# Editing a nanobody against a restriction endonuclease

The target was a restriction endonuclease from Candidatus Acidulodesulfobacterales, or possibly one domain of it, and the binder was a 124-residue nanobody. Every structure and every verdict on binding here came from computation, not experiment.

Target sequence: MMKNIRTGYEWRTSLNDNLEKNTKDIIIDVMHSITAVGSDFEEYPDKYLTESDARCFLFNEFMRNHSFNRVSPTQDNSQSIPLHTEVRWYGNEGKLKYRSDIVIIETADLRTQDKIMKLPSKGFAFNKFNAIIEIKLRRSNGERDGNFIKKIEYDVEKLIEIEKEVADVGNLEYALFIFILDKKNKNGSMYNLINGKFFGIKKKYNPFRDLFICYFASP

Starting nanobody: QVQLQESGGGLVQAGGSLRLSCAASGRTDSGPYTGWFRQAPGKEREFVAAIARDESGGYDADSVKGRFAISRDNAKNTVYLQMNSLKPEDTAVYYCAASQFFAAPPNDAFYQYWGQGTQVTVSS

Computed backbone of the complex, before any changes:
Amino acid sequence: MMKNIRTGYEWRTSLNDNLEKNTKDIIIDVMHSITAVGSDFEEYPDKYLTESDARCFLFNEFMRNHSFNRVSPTQDNSQSIPLHTEVRWYGNEGKLKYRSDIVIIETADLRTQDKIMKLPSKGFAFNKFNAIIEIKLRRSNGERDGNFIKKIEYDVEKLIEIEKEVADVGNLEYALFIFILDKKNKNGSMYNLINGKFFGIKKKYNPFRDLFICYFASP
Amino acid sequence: QVQLQESGGGLVQAGGSLRLSCAASGRTDSGPYTGWFRQAPGKEREFVAAIARDESGGYDADSVKGRFAISRDNAKNTVYLQMNSLKPEDTAVYYCAASQFFAAPPNDAFYQYWGQGTQVTVSS
Repeated sequence: MMKNIRTGYEWRTSLNDNLEKNTKDIIIDVMHSITAVGSDFEEYPDKYLTESDARCFLFNEFMRNHSFNRVSPTQDNSQSIPLHTEVRWYGNEGKLKYRSDIVIIETADLRTQDKIMKLPSKGFAFNKFNAIIEIKLRRSNGERDGNFIKKIEYDVEKLIEIEKEVADVGNLEYALFIFILDKKNKNGSMYNLINGKFFGIKKKYNPFRDLFICYFASP
Repeated sequence: QVQLQESGGGLVQAGGSLRLSCAASGRTDSGPYTGWFRQAPGKEREFVAAIARDESGGYDADSVKGRFAISRDNAKNTVYLQMNSLKPEDTAVYYCAASQFFAAPPNDAFYQYWGQGTQVTVSS
């Protein structure tokens, strides 16, 4: 544990030391793919016109990694891969509650032959995942910093709610990512806002939940 | 891309001091965290210290705590590592690294951009 040199607050490492080796490898592979896309964005920011562009570029990068596209058996004797996009989470009454941009699912826990047609999954076609990645893109003419930070906070709150639901079914081995591509970071103000909101002394979020906020800015 | 250039390495006697500099340049920001790692011959690269872009926080390794201080000058886009009370065990190539992660852990996998390194040699 390291001390904050200005405030004395001790920053915890975000990578949980108790994670299984396979889960740590998947998280590292996710970080490498995010880095590749983020670096591409820094070099060619206008390739990324929409949030969907960013999602597709990241999905394509994940598909180049055998760890994310290996076909393997599901829990219910079908075949699938870990990598999925626009994963929906449904409530008890079958209404959509949340949508995640990209999820790396534990394929052995995935169910695809569920006969419960009235509830096509309560957002739980699987109980175990290794990673959820939420993507945010701010265009040069996009939201002011205050509104953009609120969009990021909404994603953090969404991830916390998903965490609560999977904790009830015993899934404790995963990482959560918010991948931010920002064309409107003037004078570095977003660094202060994100750090203060989520990593400051009075934050309401627990840093050992392995929540990673990754940020790439364009000039 | 961010380009990182270290300077300030050299030969110093035990008990002495050095100040390393890491200047960041390029088309984009260096990101929310910048840090120092070091690697002695035949050893794995180890974390030394890191500092947040907004200077609100940072980390240092137990092996250097109280002796090294990391600081930052945002006007010059430069990060410094002040190394005091140097020991022969501090002899290594020192690398500057930039992370795109907030609260980047003291693990080199979280650092995306790296300098070429500067040699620090501490004689007894």

Residues are numbered sequentially along each chain, not by an antibody scheme.

The starting nanobody laid CDR3 against a target strand, with backbone hydrogen bonds from its Gln100 and Phe102 to target Tyr215 and Ile213. Its Phe101, Phe102 and Phe110 covered largely hydrophobic surface on either side. CDR1 and CDR2 met the target helix bearing Tyr191 and Asn195, and CDR2 also reached the target's N-terminal segment. This was the first working design.

## Design 1: Arg27Lys and Gly57Leu

In CDR1, Arg27 hydrogen-bonded to the backbone of target Glu43, while CDR2's Gly57 grazed target Asn4. The pair ranked far worse than the working design, with no reliable pose. Lysine keeps arginine's charge but not its reach, though neither edit could be blamed alone.

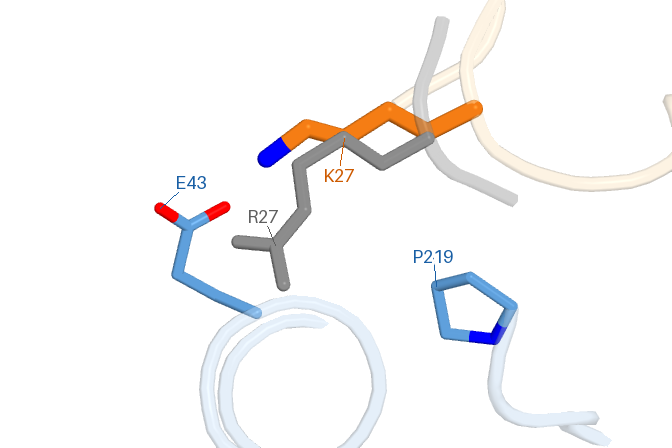
Arg27Lys near target Glu43 and Pro219, with the old side chain gray, the new one orange and target residues blue. In every panel, a dashed line is a polar contact in that particular model; the text counts only contacts that most of the models share.

## Design 2: Gly57Leu and Phe101Ile

Gly57, at the edge of target Asn4, was edited along with CDR3's Phe101, which lay against target Met31, Phe212 and Cys214. The modelled interaction got much weaker. The binder had no dependable placement, leaving no contacts to explain why.

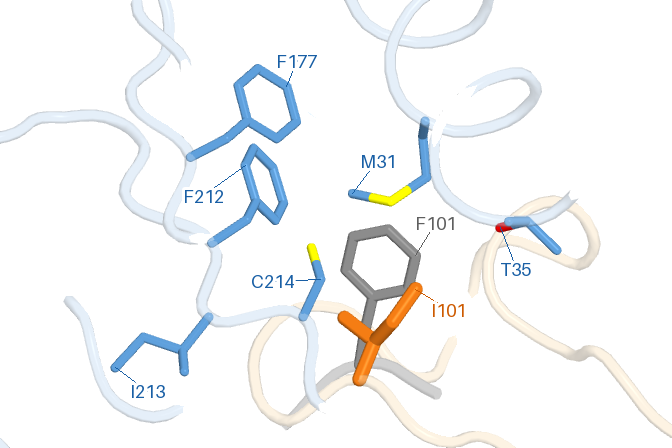
Phe101Ile among target Met31, Phe212 and Cys214.

## Design 3: Arg27Tyr and Arg53Ser

Arg27 held the backbone of target Glu43, and CDR2's Arg53 rested on target Tyr191. This variant scored far below the working design and found no clear pose. Removing two long cationic side chains may have cost both a hydrogen bond and cover for the tyrosine ring.

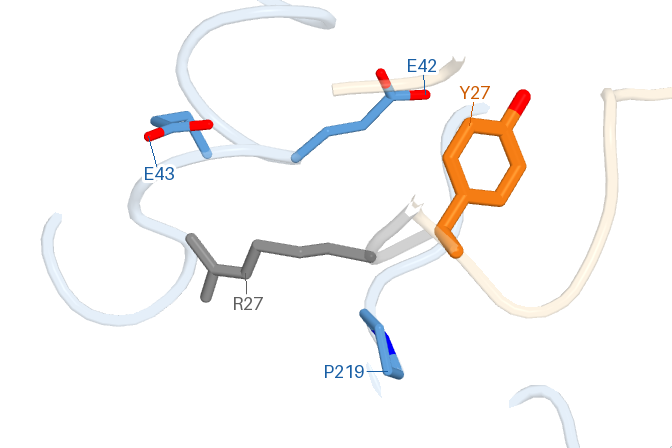
Arg27Tyr, laid onto the earlier pose, near target Glu42, Glu43 and Pro219.

## Design 4: Tyr33Leu and Gln112Met

CDR1's Tyr33 had no steady target contact, whereas CDR3's Gln112 both packed against and hydrogen-bonded to target Thr35. The variant ranked higher and became the working design.

Met112 kept the packing without the hydrogen bond, and Leu33 still made no steady contact. Binder Ala109 gained target Ile28, while Glu55 lost its bond to target Arg6 and Pro106 left target Met2. Methionine may suit the threonine's methyl group, but Leu33 could equally have helped by reshaping the loops.

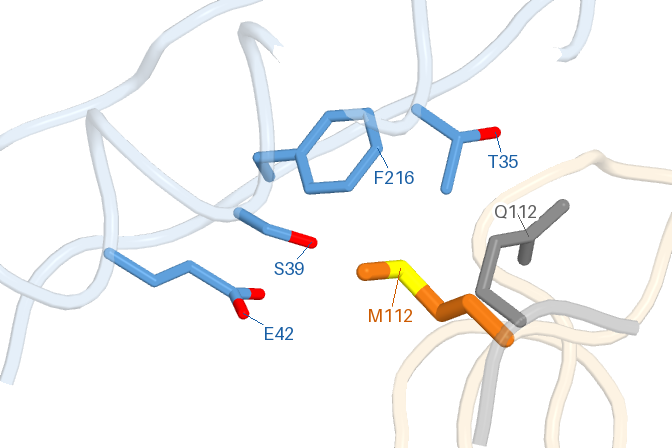
Gln112Met beside target Thr35, Ser39, Glu42 and Phe216.

## Design 5: Gly31Leu and Phe110Leu

CDR1's Gly31 brushed target Tyr191, and CDR3's Phe110 covered target Leu15, Met31 and Phe212. By the model, this design was far less likely to bind, and its position was uncertain. Leucine may have underfilled the ring's site, or the loop may have needed glycine's flexibility.

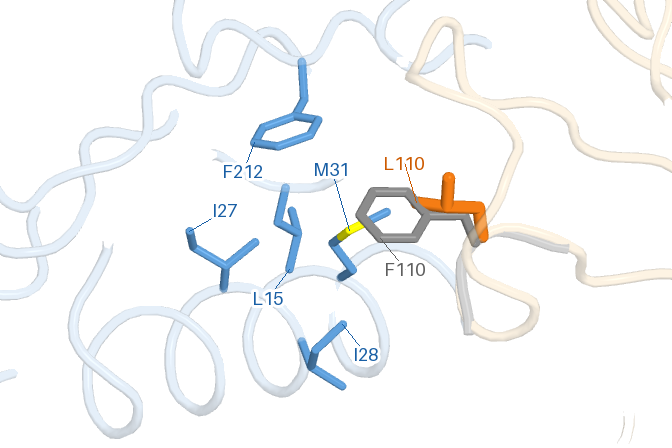
Phe110Leu, laid onto the earlier pose, near target Leu15, Met31 and Phe212.

## Design 6: Tyr59Leu and Pro106Leu

In the working design, CDR2's Tyr59 leaned on target Thr13, and CDR3's Pro106 on target Thr13 and Ser14. The two leucines ranked much lower, without a trustworthy pose. They retained hydrophobicity but gave up a flat ring and a backbone restraint, either of which might have mattered.

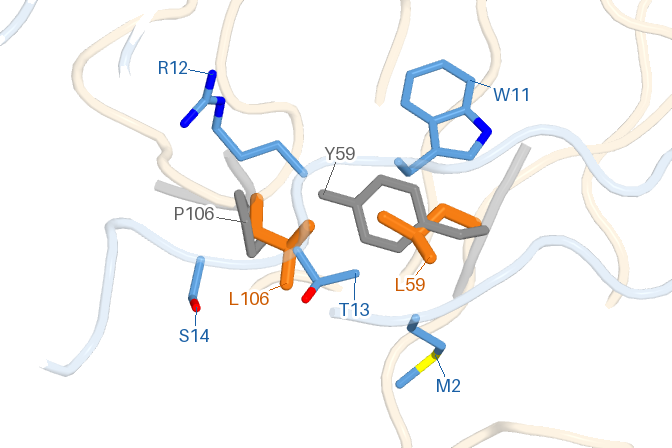
Tyr59Leu and Pro106Leu, laid onto the earlier pose, near target Met2, Trp11, Thr13 and Ser14.

## Design 7: Phe102Tyr and Pro106Arg

Phe102 sat among target Tyr191, Ile194, Asn195, Phe199, Ile213 and Tyr215, and Pro106 touched target Thr13 and Ser14. The modelled interaction weakened sharply, and no convincing pose emerged. An enclosed, mostly nonpolar pocket may not accept a hydroxyl, although the proline's loss was another possible cause.

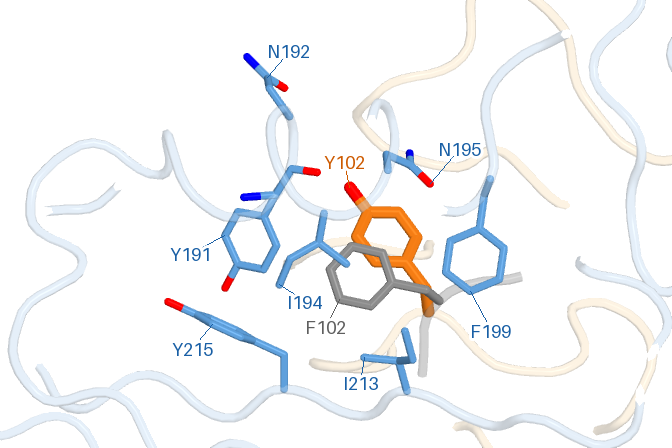
Phe102Tyr, laid onto the earlier pose, among target Tyr191, Ile194, Phe199 and Tyr215.

## Design 8: Phe101Met and Pro106Ile

Both edits fell in CDR3, where Phe101 met target Met31, Phe212 and Cys214, and Pro106 met target Thr13 and Ser14. The result scored far below the working design and could not be placed reliably. Both replacements were hydrophobic, so added loop flexibility seemed a plausible cost.

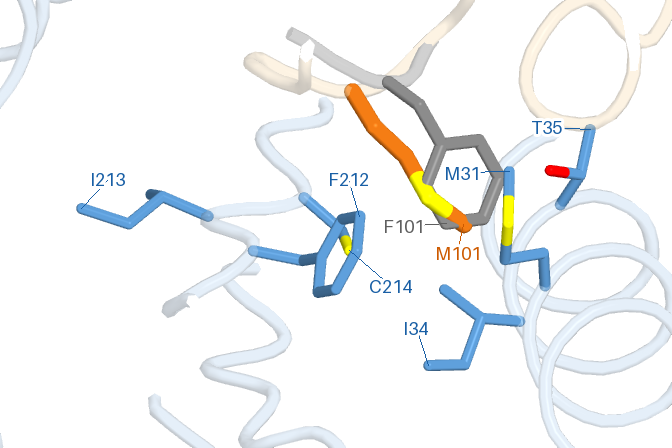
Phe101Met near target Met31, Phe212 and Cys214.

## Design 9: Gly31Asn and Gly58Ser

Gly31 only skimmed target Tyr191, and CDR2's Gly58 had no steady partner. The design ranked far worse, with its pose unresolved. Such sparse contacts did not explain the drop; an effect on loop shape was possible.

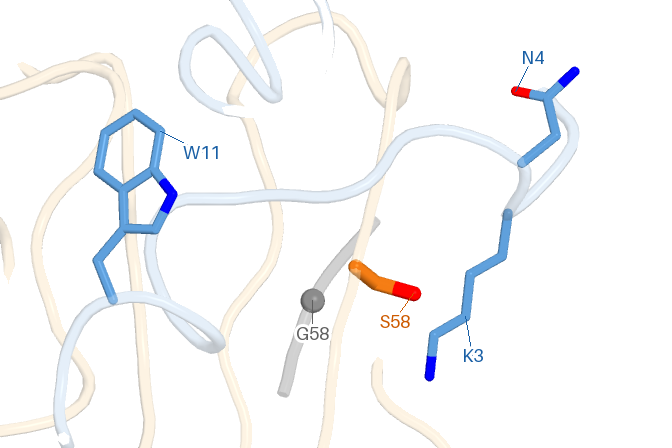
Gly58Ser near target Lys3, Asn4 and Trp11.

## Design 10: Gly57Asp and Pro106Glu

Acidic residues replaced Gly57, now just touching target Tyr9, and Pro106, against target Thr13 and Ser14. Predicted binding became much less likely, and no pose was dependable. Carboxylates are costly to bury without partners, and the loop again lost its proline.

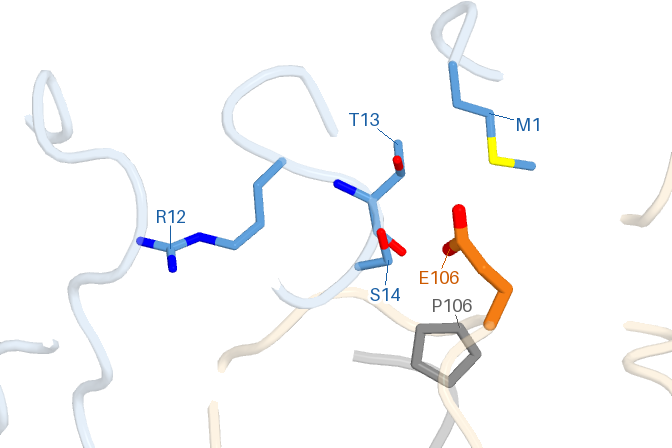
Pro106Glu near target Arg12, Thr13 and Ser14.

## Design 11: Gln100Tyr and Pro105Phe

Gln100 hydrogen-bonded to target Glu42, paired backbones with target Tyr215 and packed against target Phe216. Further along CDR3, Pro105 touched target Ser14 and Phe212. This variant ranked far lower and lacked a credible pose. Two bulky rings may have crowded the loop off the target strand.

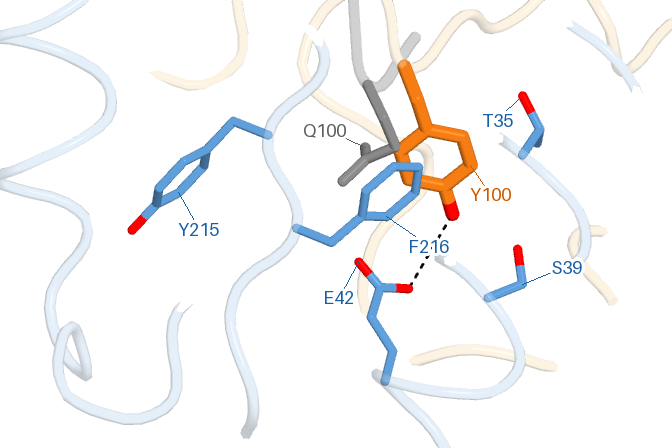
Gln100Tyr near target Glu42, Tyr215 and Phe216.

## Design 12: Gly57Leu and Phe101Ile

The edits of design 2 were now made with Leu33 and Met112 present. Gly57 grazed target Tyr9, and Phe101 lay on target Met31, Phe212 and Cys214. The modelled interaction got stronger, and this became the working design.

Leu57 packed against target Asn4, Trp11 and Asn195, while Ile101 kept target Met31 and Phe212 but not Cys214. Binder Gly58 paired backbones with target Ile5, Glu55 regained target Arg6, and Tyr59 returned to target Met2. Leucine may have filled a gap and steadied CDR2, though its contribution was not isolated. The contrast with design 2 showed that this pair's predicted effect depended on the rest of the binder.

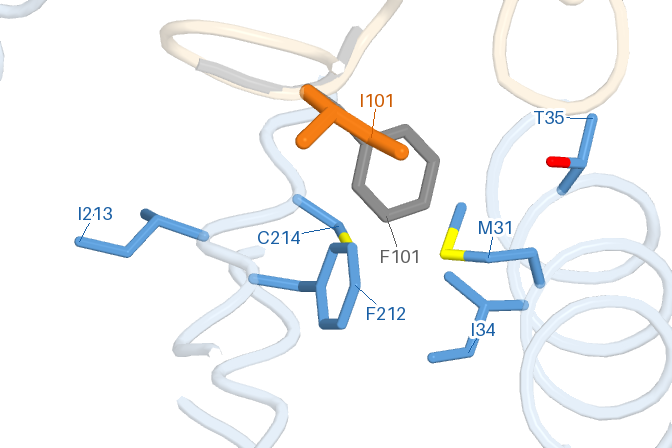
Phe101Ile beside target Met31, Phe212 and Cys214.

## Design 13: Gly58Thr and Tyr113Thr

Gly58 made backbone hydrogen bonds to target Asn4 and Ile5, and CDR3's Tyr113 hydrogen-bonded to target Ser39 and Glu42. The variant scored about level with the working design, which was retained. Neither threonine made steady contact, and binder Glu55 lost its bond to target Arg6. These polar contacts therefore appeared dispensable, perhaps because water could replace them.

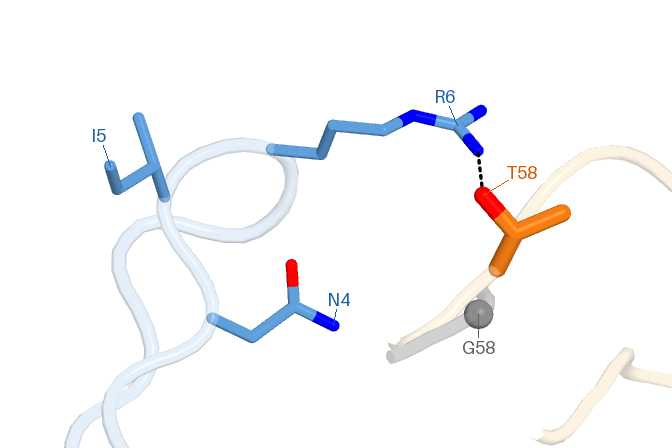
Gly58Thr near target Asn4, Ile5 and Arg6.

## Design 14: Asp54Lys and Gly58Thr

CDR2's Asp54 packed against target Asn192 and hydrogen-bonded to target Asn195, while Gly58 bonded to target Asn4 and Ile5. The ranking fell far below the working design's, with no settled pose. Since Thr58 had been tolerated in design 13, suspicion fell on lysine, which cannot accept a side-chain hydrogen bond as aspartate does.

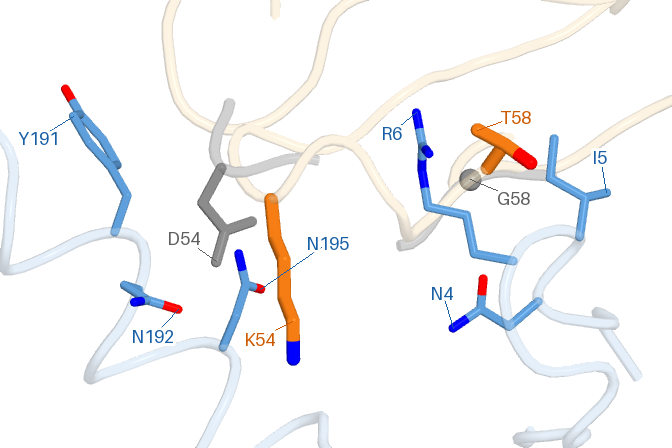
Asp54Lys and Gly58Thr, laid onto the earlier pose, near target Asn4, Ile5, Asn192 and Asn195.

## Design 15: Ser56Tyr and Phe102Thr

CDR2's Ser56 made a backbone hydrogen bond to target Asn4, and Phe102 filled the pocket between target Tyr191 and Phe199. By the model, binding was far less likely, and the placement was unreliable. Threonine would probably leave much of that pocket empty, while Tyr56 may also have crowded CDR2.

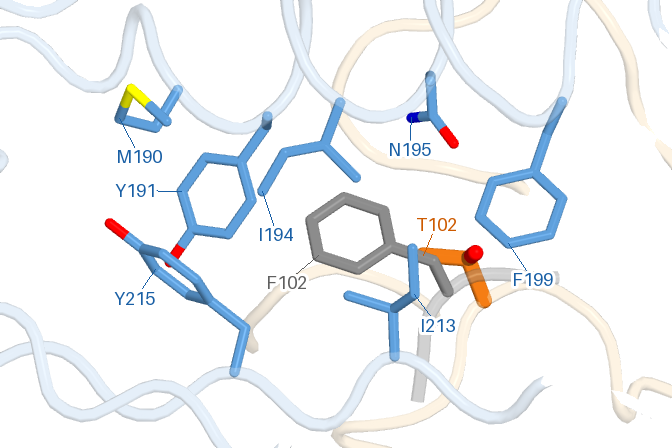
Phe102Thr, laid onto the earlier pose, among target Tyr191, Ile194, Phe199 and Tyr215.

## Design 16: Arg27Tyr and Asp54Thr

Arg27 now made only glancing contact with target Glu42, Glu43 and Pro219, and Asp54 engaged target Asn192 and Asn195. The pair ranked much worse and yielded no firm pose. Threonine may not reproduce aspartate's bond, but every design that replaced Arg27 had also dropped, leaving the cause open.

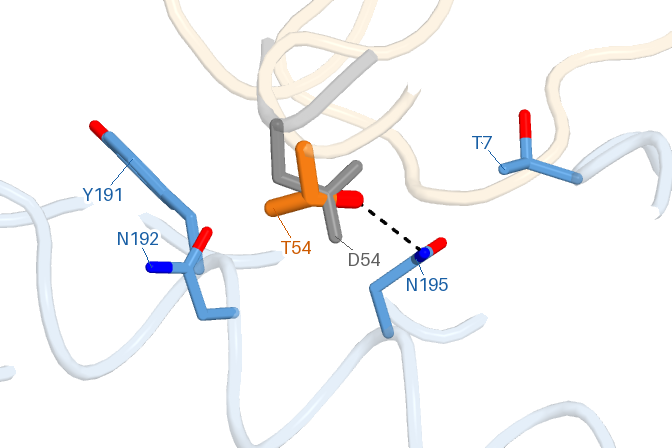
Asp54Thr near target Tyr191, Asn192 and Asn195.

## Design 17: Gly58Thr and Phe110Leu

Gly58 bonded to target Asn4 and Ile5, and Phe110 spanned target Leu15, Ile27, Met31 and Phe212. The modelled interaction got far weaker.

The pose shifted, Leu110 kept only target Met31, and Thr58 had no steady contact. Binder Glu55 lost target Arg6, and both Tyr59 and Pro106 lost target Met2. Read alongside designs 5 and 13, this suggested that leucine was too small to replace the ring.

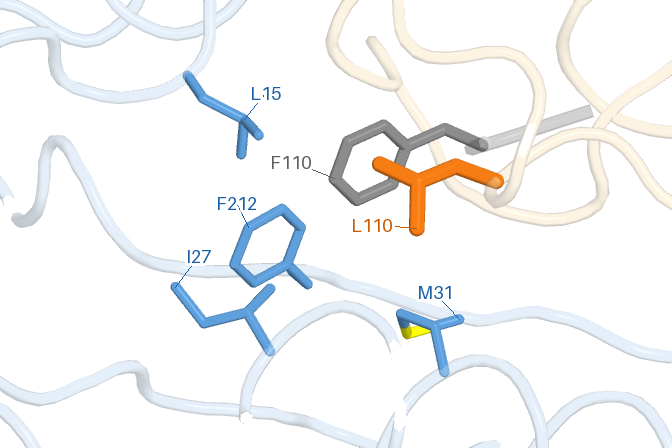
Phe110Leu near target Leu15, Ile27, Met31 and Phe212.

## The resulting nanobody

Design 12 was the best overall, carrying Tyr33Leu, Gly57Leu, Phe101Ile and Gln112Met. It ranked far above the start, and its predicted interface was moderately confident.

Final sequence: QVQLQESGGGLVQAGGSLRLSCAASGRTDSGPLTGWFRQAPGKEREFVAAIARDESLGYDADSVKGRFAISRDNAKNTVYLQMNSLKPEDTAVYYCAASQIFAAPPNDAFYMYWGQGTQVTVSS

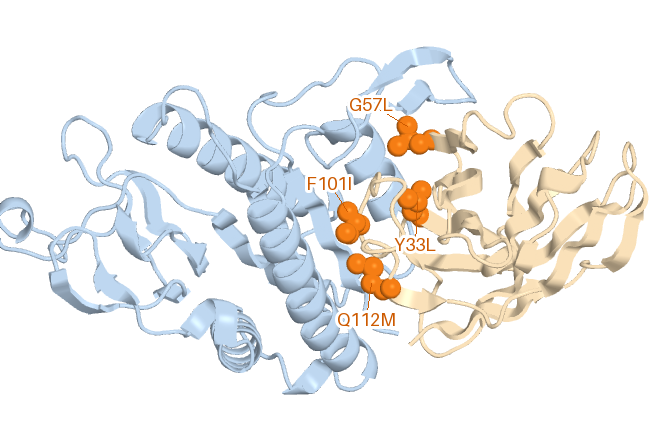
The final complex, with the target pale blue, the binder pale orange and side chains that differ from the start as orange spheres.

## What this target wants

The predictions favored a hydrophobic CDR3 paired with the backbone of target Ile213 and Tyr215. Binder Phe102 filled the pocket lined by target Tyr191, Ile194 and Phe199, and Phe110 covered the patch around target Met31 and Phe212. Isoleucine at binder position 101 and methionine at 112 suited the neighbouring surface.

In CDR2, they favored Asp54 facing target Asn195 and Leu57 against target Trp11, the latter seen only together with Leu33, Ile101 and Met112. The hydrogen bonds from binder Gly58 and Tyr113 seemed less important.

The predictions argued against shrinking binder Phe110, putting polar groups at 102, or replacing Asp54. Replacing binder Arg27, Gly31 or Pro106 also always accompanied a large drop, as did the design with aromatic rings at 100 and 105. Because all edits came in pairs, these preferences remain inferences about individual positions.